Mutations in a minibinder against a PLAT domain-containing protein

The target, a PLAT domain-containing protein from Planctomycetota, or possibly one domain of it: MTKESAICIRLISDSDHFDLGDTLSGEFFVDTEDPGSIRAVEISVLWYTEGKGEEDLDVHFFKRIGNDNGDFVDMRQSQGFSTALPTSPLSYDGVIVKIHWCVRIRVFLKGGRDFSSERSFWLGRVPRGQAVEAQQDCSADDAEQQH

The starting binder, of 63 residues: NQLETLLYLIYKKYKKIKKDNDDDDEDVESVLSLLYYYYKKNKKDDDPEVSQQVAELAEKALQ

Modelled complex:
Amino acid sequence: MTKESAICIRLISDSDHFDLGDTLSGEFFVDTEDPGSIRAVEISVLWYTEGKGEEDLDVHFFKRIGNDNGDFVDMRQSQGFSTALPTSPLSYDGVIVKIHWCVRIRVFLKGGRDFSSERSFWLGRVPRGQAVEAQQDCSADDAEQQH
Amino acid sequence: NQLETLLYLIYKKYKKIKKDNDDDDEDVESVLSLLYYYYKKNKKDDDPEVSQQVAELAEKALQ
Repeated sequence: MTKESAICIRLISDSDHFDLGDTLSGEFFVDTEDPGSIRAVEISVLWYTEGKGEEDLDVHFFKRIGNDNGDFVDMRQSQGFSTALPTSPLSYDGVIVKIHWCVRIRVFLKGGRDFSSERSFWLGRVPRGQAVEAQQDCSADDAEQQH
Repeated sequence: NQLETLLYLIYKKYKKIKKDNDDDDEDVESVLSLLYYYYKKNKKDDDPEVSQQVAELAEKALQ
């Protein structure tokens, strides 16, 4: 069977939109045939800029789940996370600069390999007409092989 | 302070664009500082919608 591992991230939100003062809650799991190969998982809620020059980036929330005994924690089971969101910086879709918010999950494998996935969300009051959506975001193609 | 953050990031990225093309950063700093000062002086608390509108106006003025 192919080694198509995926990270599935679900935010508790109708549309992946959050207002100031909201609590971001969500869950993730790793869809893998070899959960014993997972050494650790890192959960980050962060923002970063898009624009000319160097990227600005700040991690608002961070959690690491270690699994030094191989399959001691089965990451195929949903893992929850929650954090209060800040009032600044808000998401911003400008011409000169954009500010993006996301949840990033990074999976570290035995042998020094890792793969990751992101789920973007909007922090702030958004323009009218945004669709309401709540679904898991599974990415199968973020697996990397490193020696 | 959302407005302060937005104007700083706009300034930083725009200054990089101008530095790569040619130097004219004195006009940019003056415009952004005036916009920031005007809205800070006339508003005690940042309104995120106003901050976003001011930032968008600043970007439009710089284009």

The site consists mainly of target loops, around K52, from P89 to V97 and at R125, together with strand residues such as T49 and D56. Helices 1 and 3 of the binder face this surface. All structures and effects described here come from a structural model and are plausible but untested predictions. Each mutant is made from, and compared with, the best design so far, called the template. Mutated positions always belong to the binder.

With D24P, the predicted affinity of the binder for the target stays about where it was. Position 24 lies in a loop, where neither aspartate nor proline contacts the target steadily. The template is unchanged.

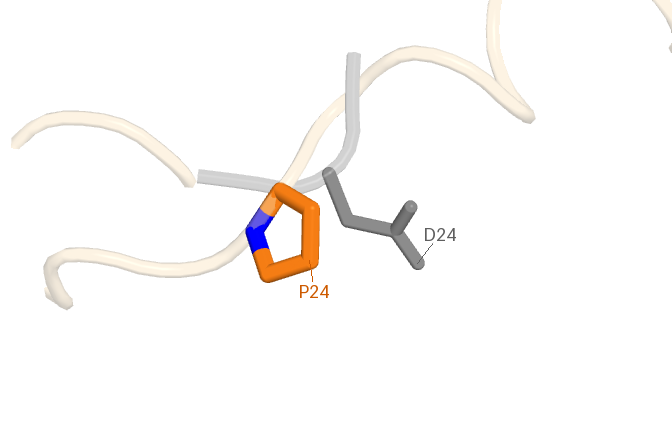
D24P, with no target residue near enough to draw; close-ups show old side chains in gray, new ones in orange and target residues in blue. The close-ups each come from a single predicted structure, whose polar contacts are dashed; the description keeps to bonds found in a majority of the models.

With Q2M and K16Q, both in helix 1, predicted binding improves. Q2 lay against target P89 and L90 and hydrogen-bonded to the L90 backbone, whereas M2 keeps only the nonpolar contact with L90. Q16, like the lysine before it, touches target K52 and G53. Elsewhere, binder L9 loses target V97, and binder K13 loses its salt bridge to target D56. Methionine may suit the neighboring leucine, and glutamine may ease repulsion from K52, but their contributions cannot be separated. This mutant becomes the template.

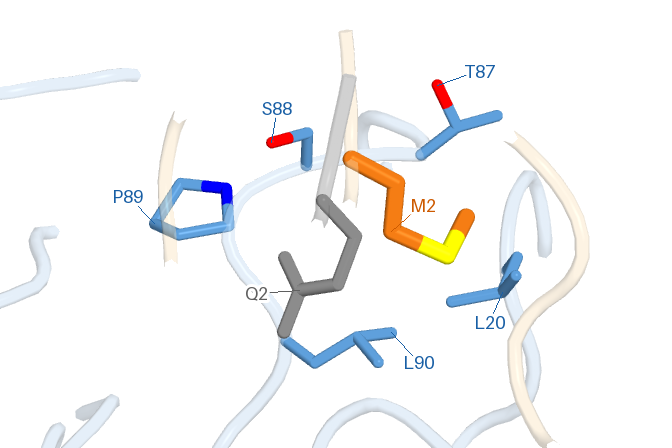
Q2M with target L20, T87, S88, P89 and L90.

I10Y with E59Y likely disfavors complex formation strongly, and the model finds no reliable binding mode. In the template, I10 of helix 1 rests on target I96. E59 of helix 3 hydrogen-bonds to target Y92 and to the backbone of V95, I96 and V97. Tyrosine could crowd either position and cannot reproduce a carboxylate's bonding.

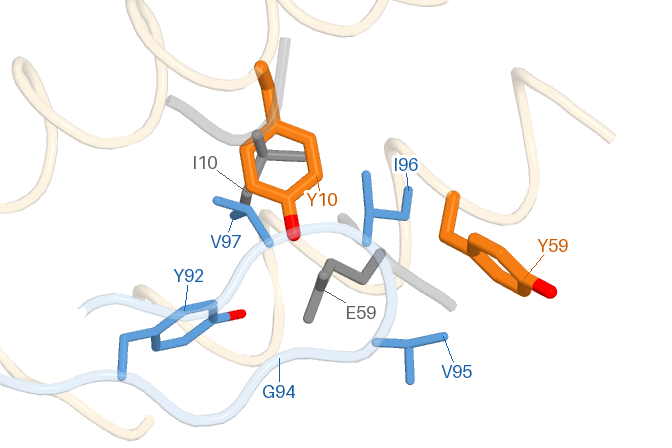
I10Y and E59Y with target Y92 and G94 to V97.

With I10V and E56K, predicted affinity falls sharply, and the binder's placement becomes uncertain. Valine shortens the side chain that meets target I96, while lysine reverses the charge of a helix 3 residue lying against target Y92. Either could be responsible.

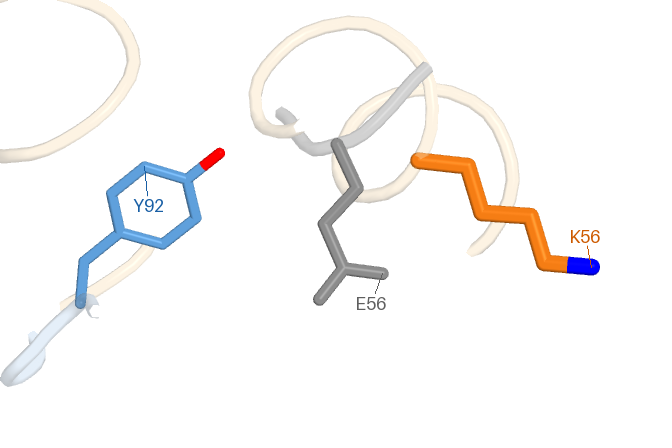
E56K beside target Y92, overlaid on the earlier design's pose.

With K13R and E59D, modelled binding weakens greatly, leaving no dependable complex. K13 of helix 1 lies against target G51, K52, I96 and V97 and hydrogen-bonds to the backbone of K52 and E54. Both mutations preserve charge, so geometry probably matters: arginine has a broader tip, and aspartate may fall short of the backbone that E59 reaches.

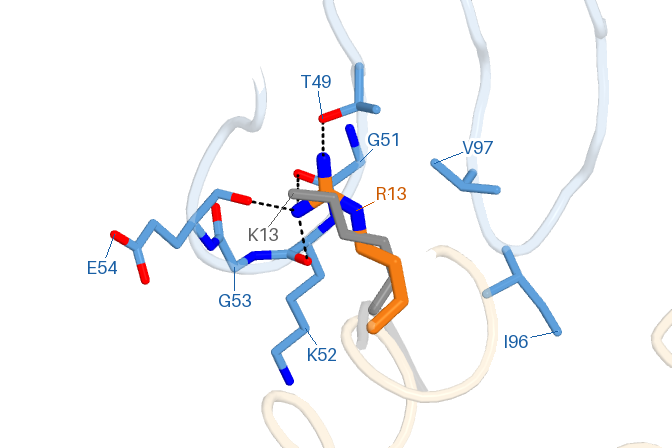
K13R with target T49, G51 to E54, I96 and V97.

L9F with L62M likely disfavors complex formation severely, with no convincing placement of the binder. L9 of helix 1 sits on target strand residues W47, T49, D56 and I99, and L62 of helix 3 touches target I96. Both replacements are hydrophobic, which points to shape rather than polarity, without showing at which position.

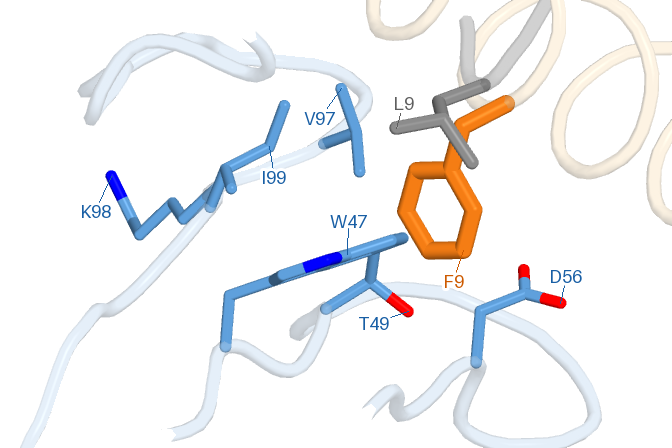
L9F among target W47, T49, D56 and V97 to I99, overlaid on the earlier design's pose.

With K13V and E59G, computed affinity drops steeply, and no clear binding mode emerges. Neither replacement can form the side-chain hydrogen bonds that tied these positions to the target's loops, and glycine may also destabilize helix 3.

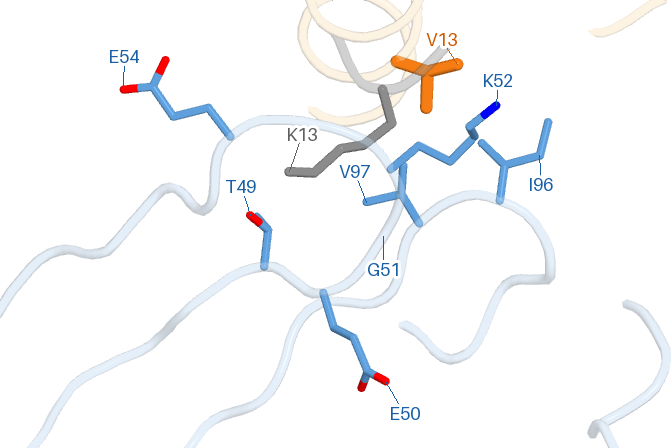
K13V with target T49 to K52, E54, I96 and V97.

With L9F and S33N, predicted binding improves. F9 keeps the leucine's contacts with target W47, T49 and D56 and exchanges I99 for V97, while binder T5 gains a hydrogen bond to target S88. Position 33, in helix 2, has no lasting target contact before or after. The ring may cover the strand surface better, though it is not tested alone. Since phenylalanine can fit here, the earlier loss may reflect L62M or that particular pairing. Both mutations enter the template.

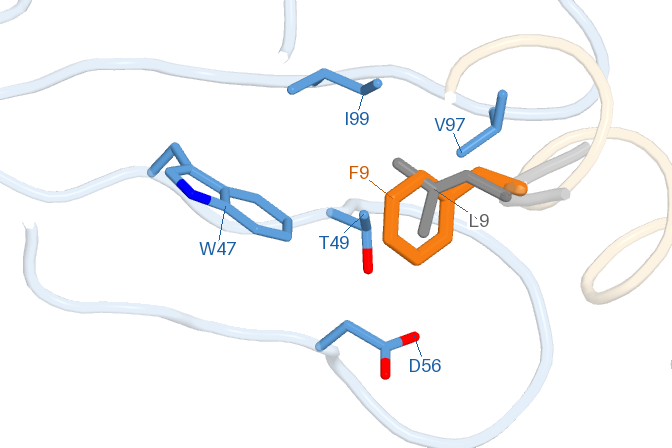
L9F with target W47, T49, D56, V97 and I99.

E59F likely disfavors complex formation strongly, and the model cannot place the binder with confidence. This single mutation shows that changing E59 suffices for such a loss. Although target V95, I96 and V97 are hydrophobic, the glutamate bonds to their backbone, which a phenyl ring cannot do.

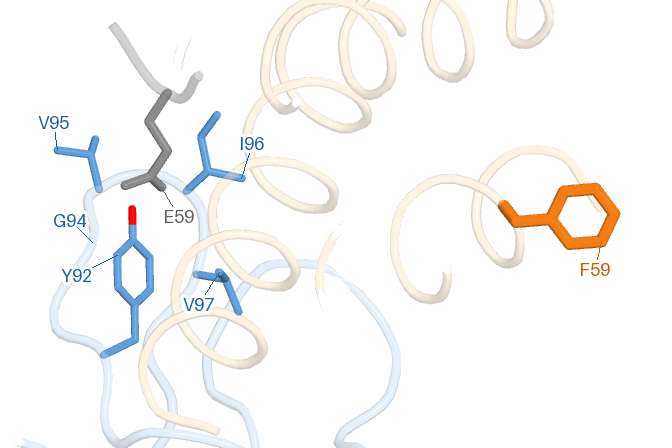
E59F beside target Y92 and G94 to V97, overlaid on the earlier design's pose.

With E59Q, predicted affinity again falls sharply, with no reliable complex. Glutamine is nearly the same size as glutamate, but it is neutral and replaces one accepting oxygen with a donor. The target loop therefore appears to need a carboxylate, probably to accept hydrogen bonds from successive backbone NH groups.

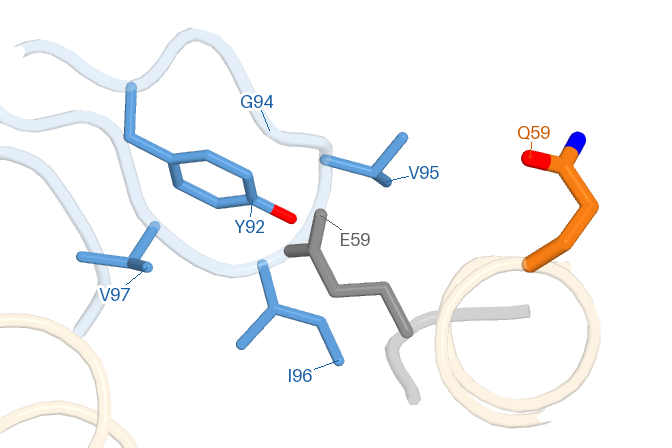
E59Q beside target Y92 and G94 to V97, overlaid on the earlier design's pose.

With V31A, modelled binding improves. Neither residue at this helix 2 position holds a contact with the target, so contacts do not explain the gain. Alanine favors helices more than valine does and may help the binder's own fold. The mutation is carried forward.

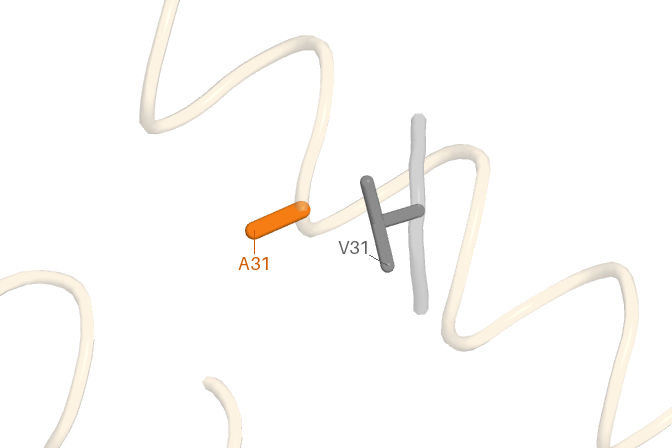
V31A, with the old binder overlaid on the new pose and no target residue near enough to draw.

Q52N with E56D likely disfavors complex formation. Both shorten helix 3 side chains. Binder Q52 touched target L90 and hydrogen-bonded to R125 and the S91 backbone, whereas N52 touches only target V126. The new aspartate stays on target Y92 and adds a hydrogen bond to it, and binder P48 gains target R125. However, binder I10 loses its contact with Y92 and E59 its hydrogen bond to that residue, suggesting a poorer fit around the tyrosine.

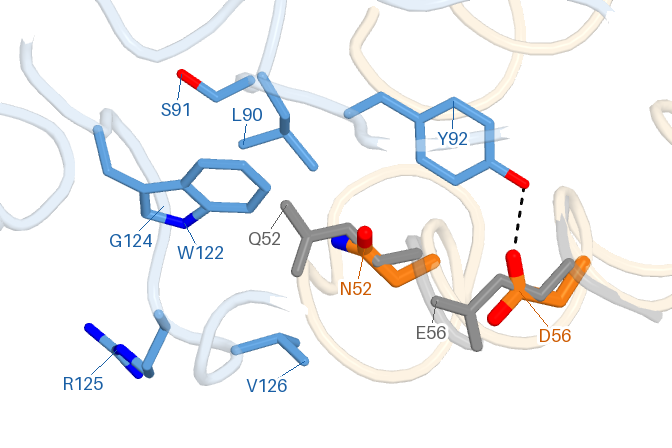
Q52N and E56D with target L90 to Y92, W122 and G124 to V126.

With N1Q and E56D, computed affinity falls steeply. N1, at the binder's terminus, only grazed target S88, and Q1 has no persistent contact. This time the aspartate loses both the packing and the backbone hydrogen bond that E56 made with target Y92. Binder T5, F9 and I10 also lose target S88, V97 and Y92, respectively.

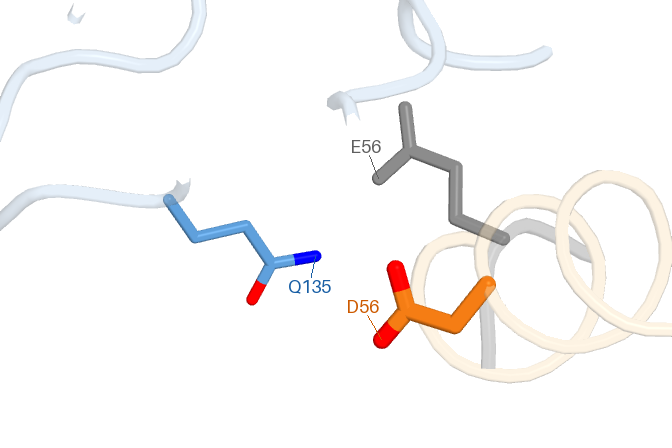
E56D near target Q135, with the old binder overlaid on the new pose.

With K13F and E59F, predicted binding weakens greatly, and the binder finds no settled position. Both rings remove side-chain bonds to the target backbone. Because E59F is so damaging alone, this mutant says little about position 13.

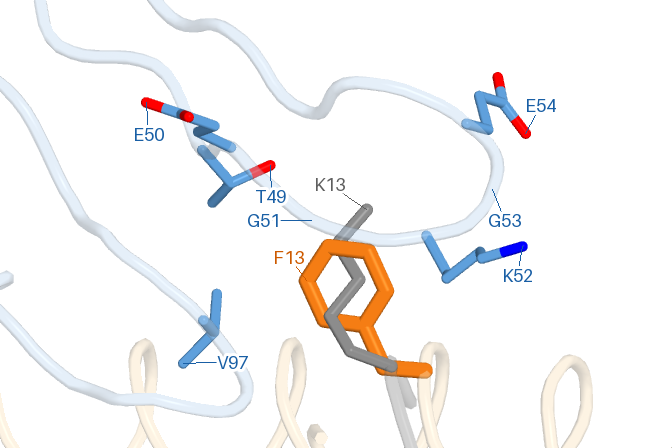
K13F with target T49 to E54 and V97, overlaid on the earlier design's pose.

K12G with E49L likely disfavors complex formation severely, leaving no credible binding mode. K12 of helix 1 formed a salt bridge with target D56, and E49 of helix 3 lay against target R125. Each mutation removes a charge complementary to its neighbor, and glycine may loosen the helix, so the cause remains ambiguous.

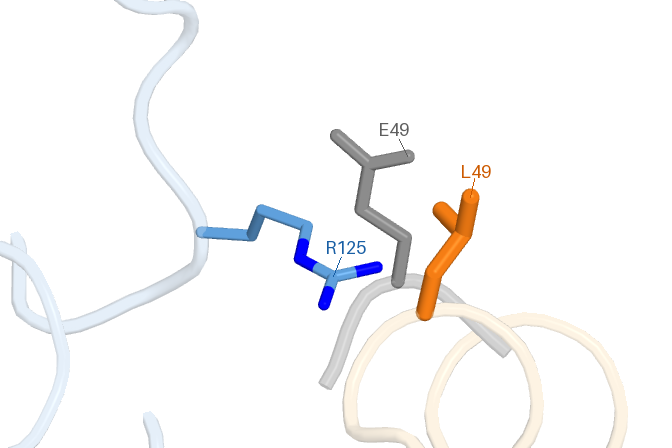
E49L with target R125.

With E56D alone, predicted affinity drops sharply. The aspartate loses hold of target Y92, and binder F9, I10 and Q52 lose target V97, I96 and L90, respectively. All three mutants carrying E56D fare worse, even the one that retains contact with Y92. Glutamate's extra methylene and greater helix propensity may help seat helix 3.

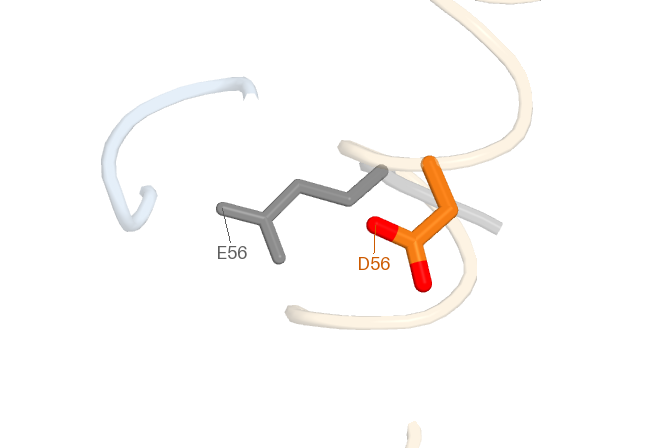
E56D, with the old binder overlaid on the new pose and no target residue near enough to draw.

With Q16K and L32Y, modelled binding weakens greatly, and the complex is no longer well defined. Q16K restores the original lysine beside target K52 and G53, while L32 of helix 2 had no regular target contact. Since the starting binder accommodates K16, the bulky tyrosine may be disturbing the fold, although the mutations are not tested separately.

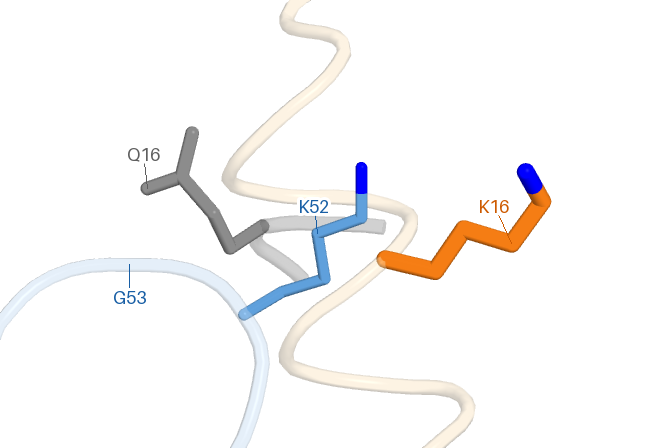
Q16K beside target K52 and G53, overlaid on the earlier design's pose.

The best design overall is the last template, carrying Q2M, L9F, K16Q, V31A and S33N. It is predicted to bind far better than the starting binder, and the model is confident of its interface.

Its sequence: NMLETLLYFIYKKYKQIKKDNDDDDEDVESALNLLYYYYKKNKKDDDPEVSQQVAELAEKALQ

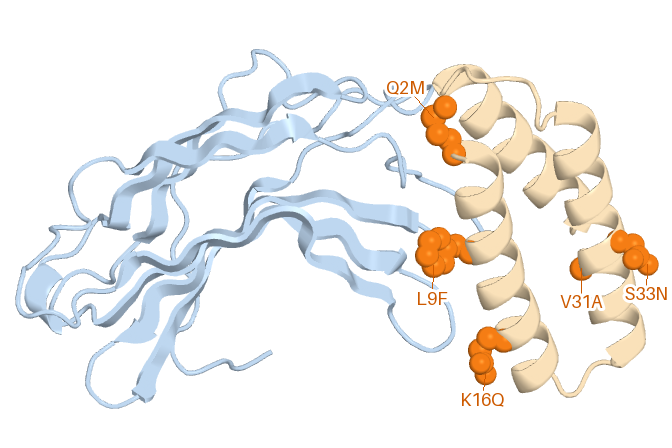
The final complex, with the target in pale blue, the binder in pale orange and side chains that differ from the start as orange spheres.

The predictions favor, most clearly, glutamate at binder position 59, bonded to the target backbone from V95 to V97, and glutamate at 56, against target Y92. Around these they favor nonpolar contacts: binder M2 and P48 on target L20 and L90, F9 on target W47, T49 and V97, and L6, I10, Y14 and L62 over target Y92 and I96. The best design also keeps binder K13 on the backbone of target K52 and E54, Q52 bonded to target S91 and R125, and neutral Q16 beside target K52. Salt bridges join binder K12 to target D56 and binder D20 to target K52. Support for these surrounding positions comes only from paired mutations or modelled contacts. Away from the interface, alanine is preferred to valine at 31. The changes to avoid are replacing E59, even with glutamine, and shortening E56 to aspartate, since a similar size or the same charge appears insufficient at this site.